# Substitutions in a minibinder against CheY

The binder covered a largely helical surface of CheY, a chemotaxis response regulator from Bacillota. This surface offered aromatic and aliphatic side chains for packing, bordered by polar and acidic groups.

Target sequence: MVTPAYGRVYHNASKGCDEMKVLIIDDSPLVRTILKEYLREAGHEIREAGTNQEALWLFSTEHPDLIIRDLFMPDGDAIESIHYFKAMDPGVKILICSTESSKNEILSGLKAGALDVVLKPLEKDQVIFVLNRMAAS

Starting binder, 73 residues: SYEERADPPARRLLARARRELARRWGRGERDFMDLIRAAMRPIVADPEVDREGRRLVLAVVIQDIEEEQRRAQ

All structures and effects on binding described here were computed, and none was tested by experiment.

Binder helices 2 and 3 lay across the hydrophobic target residues L56, W57, Y84 and M88, while binder R37 and R51 formed salt bridges with target E80 and D89, respectively. Each candidate was built from, and compared with, the best design so far, called the baseline.

## F32V and M33Y

Following F32V and M33Y, the binder was predicted to bind more weakly. In helix 2, F32 had rested against target Q53 and L56, and M33 against L56. Valine may have covered this patch less well, but the candidate had no reliable pose to confirm it.

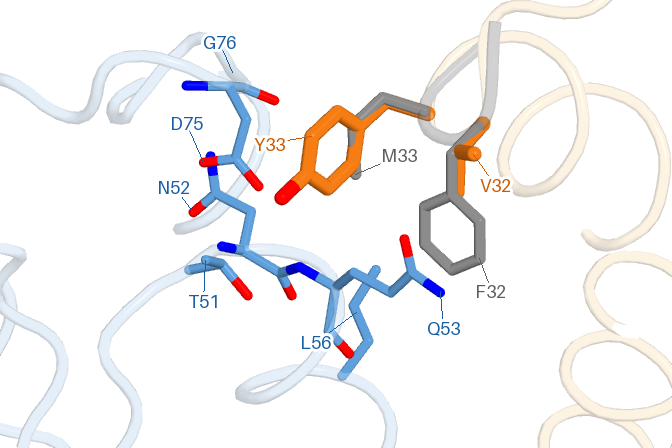
F32V and M33Y laid onto the baseline pose near target Q53 and L56, with old side chains gray, new ones orange and target residues blue. Only one of the repeated predictions is pictured each time, with dashes for its possible hydrogen bonds; only those that persist from model to model count as bonds in the text.

## L58W and I62Y

L58W with I62Y appeared to impair modeled binding. In helix 3, L58 had nestled among target F59, S60, Y84 and M88, and I62 against L56 and W57. Two bulky rings may have crowded this central region, although their placement was uncertain.

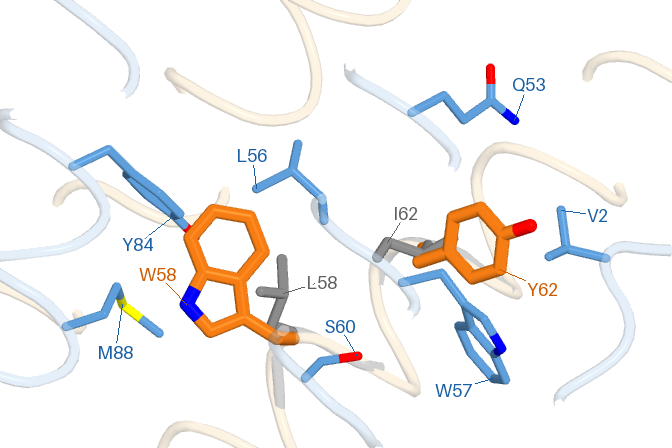
L58W and I62Y laid onto the baseline pose near target L56, W57, Y84 and M88.

## F32I and E52V

The F32I, E52V mutant had diminished predicted binding and no dependable pose. Binder E52 had only grazed target H63, so losing the ring that met target Q53 and L56 seemed the likelier cause.

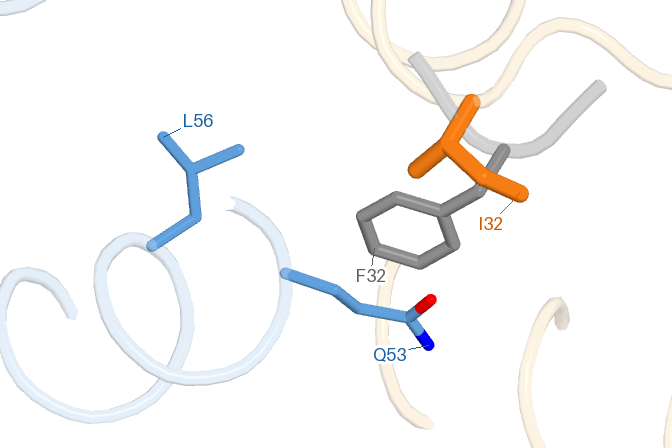
F32I beside target Q53 and L56.

## R54Q and E66Q

The complex bearing R54Q and E66Q was predicted to be looser than the baseline. Binder R54 had lain against target M88 and hydrogen-bonded to its backbone, while binder E66 had hydrogen-bonded to target Q53. The model left unclear whether the glutamines replaced these contacts.

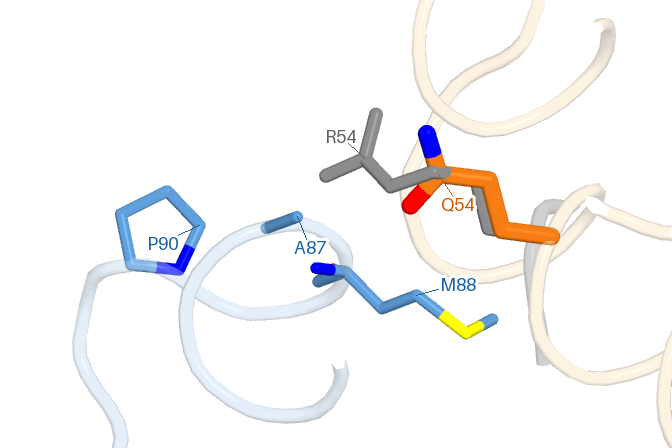
R54Q near target A87, M88 and P90.

## R54Q and E67W

Following R54Q and E67W, binding was expected to be weaker. Binder E67 had made no consistent target contact, and no trustworthy pose emerged. The recurrence of R54Q suggested, without proving, that glutamine was too short to serve beside target M88.

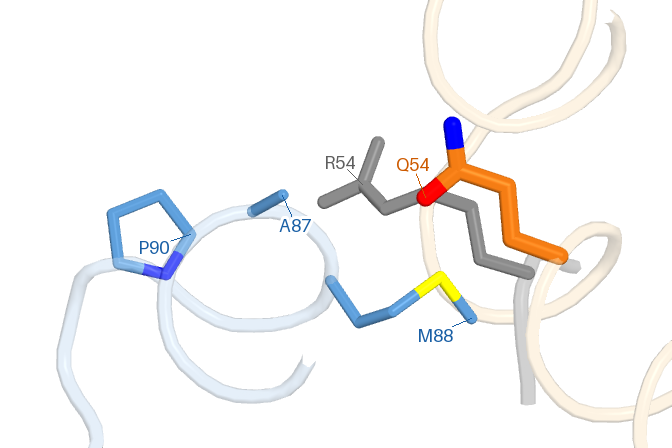
R54Q with target A87, M88 and P90.

## R54Y and R55V

R54Y with R55V appeared to impair computed binding. Binder R54 had reached target M88, and binder R55 target S60 and H63. A stiff ring and a short branched chain may have lacked that flexible reach, though the new arrangement was unresolved.

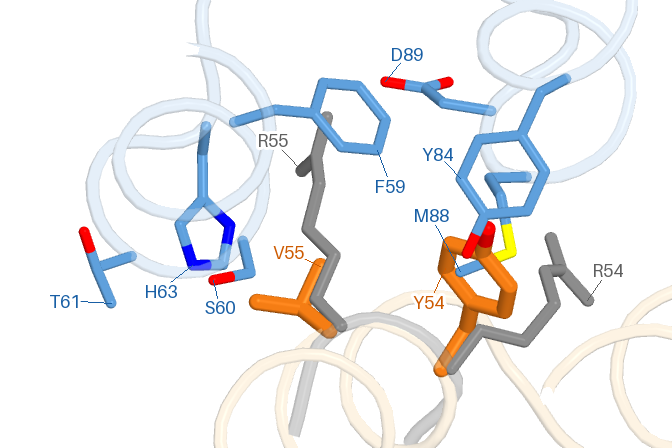
R54Y and R55V laid onto the baseline pose near target S60, H63 and M88.

## Y2F and E66Q

The Y2F, E66Q mutant had greatly enhanced predicted binding and became the baseline. In a binder loop, F2 kept the tyrosine's contacts with target W57 and T61. Binder Q66 merely brushed target Q53, losing the hydrogen bond, and binder L58 lost contact with target Y84. These contacts did not explain the gain.

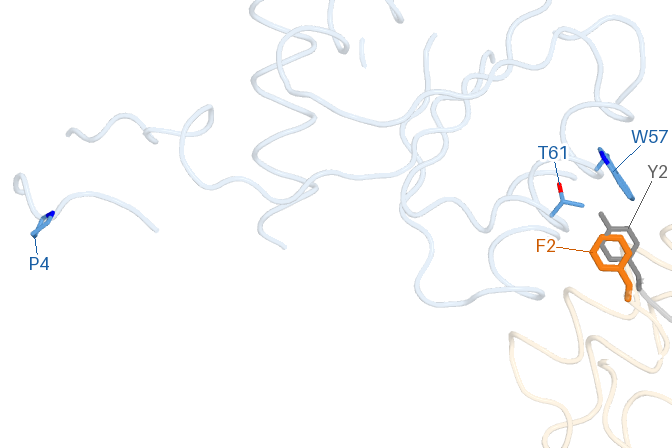
Y2F beside target W57 and T61.

## M33F and R51Q

The complex bearing M33F and R51Q was predicted to be far looser than the baseline, and its geometry was uncertain. Binder M33 had touched target L56, while binder R51 had formed a salt bridge with target D89. Glutamine could not keep that charge pairing, but either substitution might have been responsible.

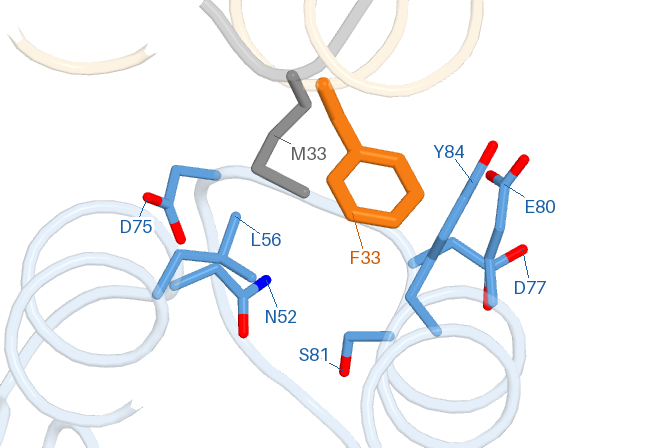
M33F near target N52, L56 and D75.

## M40Y and R55Y

Following M40Y and R55Y, predicted binding was much weaker, with no convincing pose. Binder M40 had fitted against target Y84 and M88, where tyrosine may have been too bulky. Binder R55 had touched target H63 and hydrogen-bonded to the S60 backbone, contacts also put at risk.

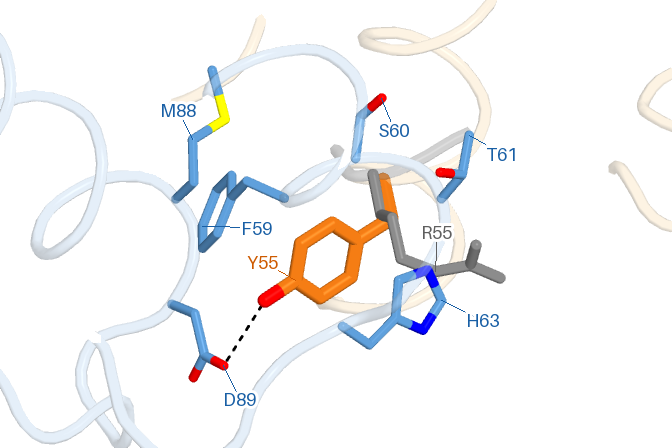
R55Y near target S60, H63 and D89.

## F2W and R54F

F2W with R54F appeared to impair modeled binding severely. Binder F2 had met target W57 and T61. Neither new ring could be placed reliably, but a phenylalanine side chain could not donate the hydrogen bond that R54 had given the target M88 backbone.

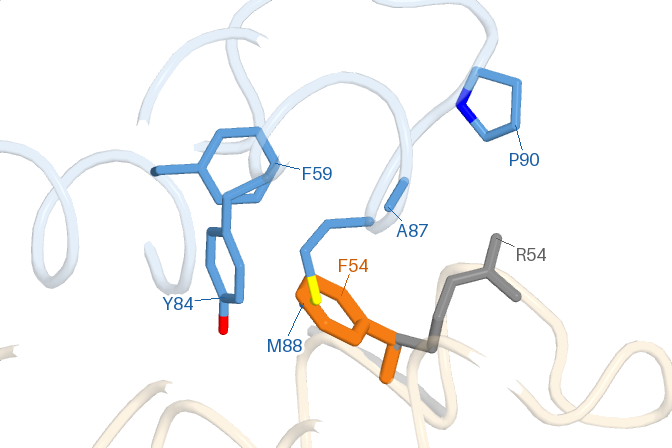
R54F laid onto the baseline pose near target Y84, A87 and M88.

## F2L and A59V

The F2L, A59V mutant had sharply diminished predicted binding. F2L removed the ring beside target W57 and T61. Binder A59 had just skimmed target W57 and S60, perhaps leaving little room for valine, though no settled pose showed this.

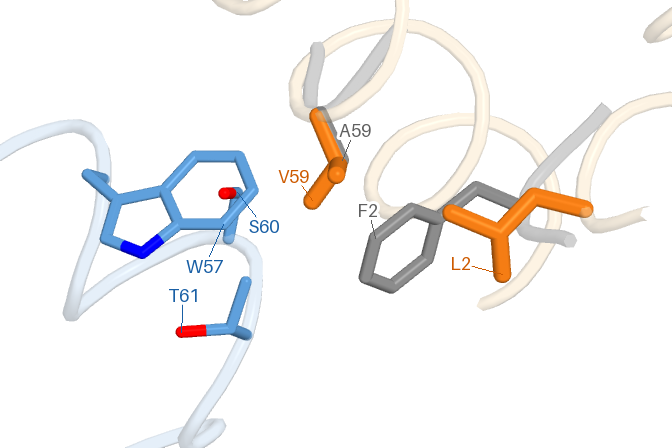
F2L and A59V laid onto the baseline pose near target W57, S60 and T61.

## R51Q and A59V

The complex bearing R51Q and A59V was expected to be much looser than the baseline. The pair removed the charge facing target D89 and added a branched residue, less suited to helices, near target W57. Both substitutions had appeared in earlier setbacks, and the uncertain pose did not separate them.

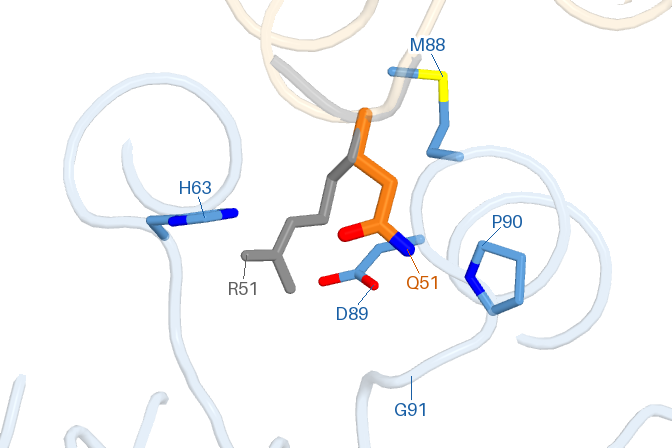
R51Q laid onto the baseline pose near target H63 and D89.

## R55Q and I62W

Following R55Q and I62W, the binder was predicted to bind about as strongly as before, and the baseline stayed. Binder Q55 hydrogen-bonded to target H63 and the F59 backbone instead of the S60 backbone. Binder W62 still covered target L56 and W57 and added a hydrogen bond to the Q53 backbone.

Elsewhere, binder M33 gained contact with target N52, but binder F2 left target W57 and T61, and binder I36 left target Y84. Gains and losses may have canceled.

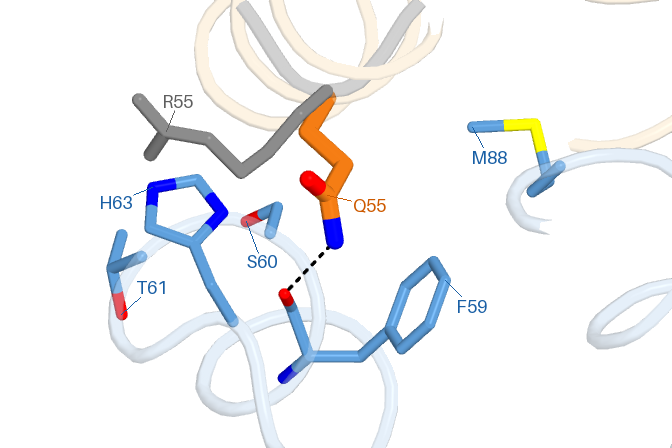
R55Q beside target F59, S60 and H63.

## R51A and R54K

R51A with R54K appeared to improve modeled binding greatly, and both were carried forward. Binder A51 still touched target D89, without the salt bridge, and binder K54 still touched target M88, without the hydrogen bond. Binder F2 lost contact with target W57 and T61, as did binder I36 with target Y84.

Binder R55, however, now formed a salt bridge with target D89 and hydrogen-bonded to the F59 backbone. Thinning the cluster of arginines may have freed it to take a better position.

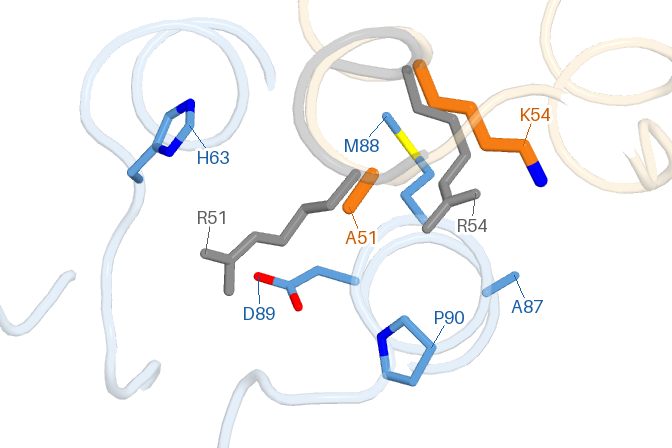
R51A and R54K near target M88 and D89.

## M33L and R55Q

The M33L, R55Q mutant had greatly diminished computed binding. Binder M33 had lain against target N52 and L56, whereas leucine only grazed G76. Binder Q55 kept the hydrogen bond to the target F59 backbone and added one to H63, but lost the D89 salt bridge. R55Q had been tolerated alongside I62W, when R51 still supplied that bridge, so its cost may have depended on context.

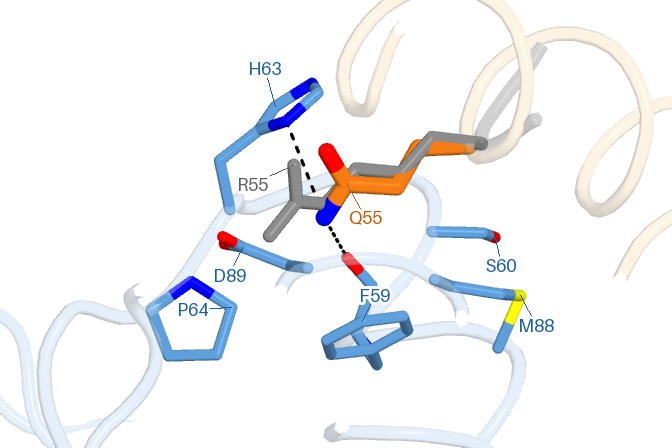
R55Q near target F59, H63 and D89.

## A51E and R55F

The complex bearing A51E and R55F was predicted to be far looser than the baseline. Binder E51 placed a negative charge beside target D89. Binder F55 packed broadly, also reaching target M88, but lost both the salt bridge and the backbone hydrogen bond. Poor electrostatics probably outweighed the added packing, which included binder F2 returning to target W57.

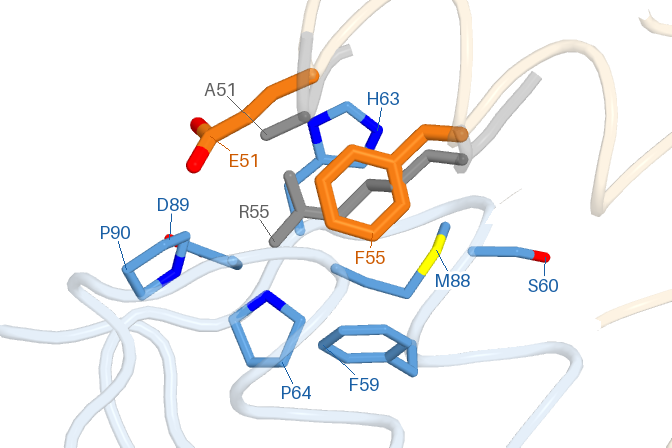
A51E and R55F near target F59, H63, M88 and D89.

## F2Y and M33F

Following F2Y and M33F, the binder was predicted to bind more strongly, and both were kept. Binder Y2 met target W57 and T61, where F2 had lacked a stable contact. Binder F33 gave up target L56 but spread across N52, Q53, D75 and G76. Either gain could have helped, and the earlier setback with M33F may have reflected its partner R51Q or the different baseline.

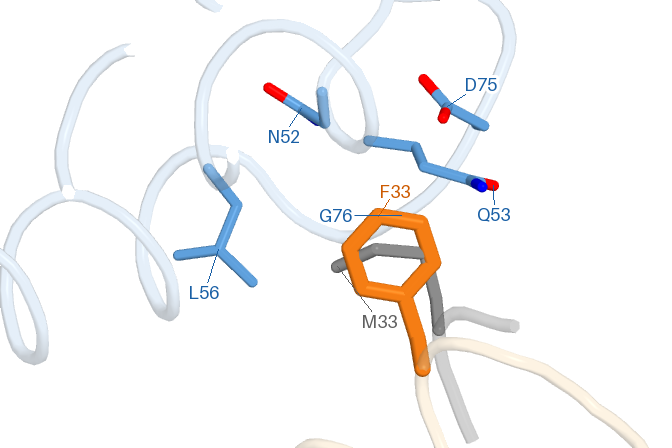
M33F beside target N52, Q53, D75 and G76.

## The final design: M33F, R51A, R54K and E66Q

This last candidate was the best overall, with far stronger predicted binding than the start and a confidently modeled interface. Binder position 2 had returned to tyrosine.

Final sequence: SYEERADPPARRLLARARRELARRWGRGERDFFDLIRAAMRPIVADPEVDAEGKRLVLAVVIQDIQEEQRRAQ

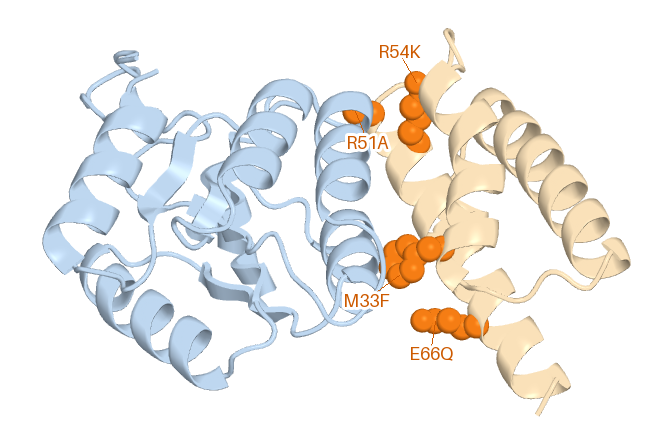
The final complex, with the target pale blue, the binder pale orange and side chains that differ from the start as orange spheres.

## What the predictions favored against CheY

The favored center was aliphatic: binder I36 and I62 covered target L56, with I62 also reaching W57, while binder M40, V44 and L58 covered the patch of target Y84, A87 and M88. Around it, aromatic binder residues suited positions 2, 32 and 33, meeting target W57, Q53 and the D75–G76 loop, respectively.

The acidic target residues E80 and D89 were best matched by binder R37 and R55. The predictions also favored a small alanine at binder position 51 together with lysine at 54, and a design carrying neutral glutamine at 66.

They disfavored candidates with an acid facing target D89 or no positive partner for it. Also disfavored were those with smaller residues at binder position 32, aromatics at 40, 54, 55 or 58, glutamine at 51 or 54, or valine at 59. Because substitutions always came in pairs, each single-position preference remained an inference.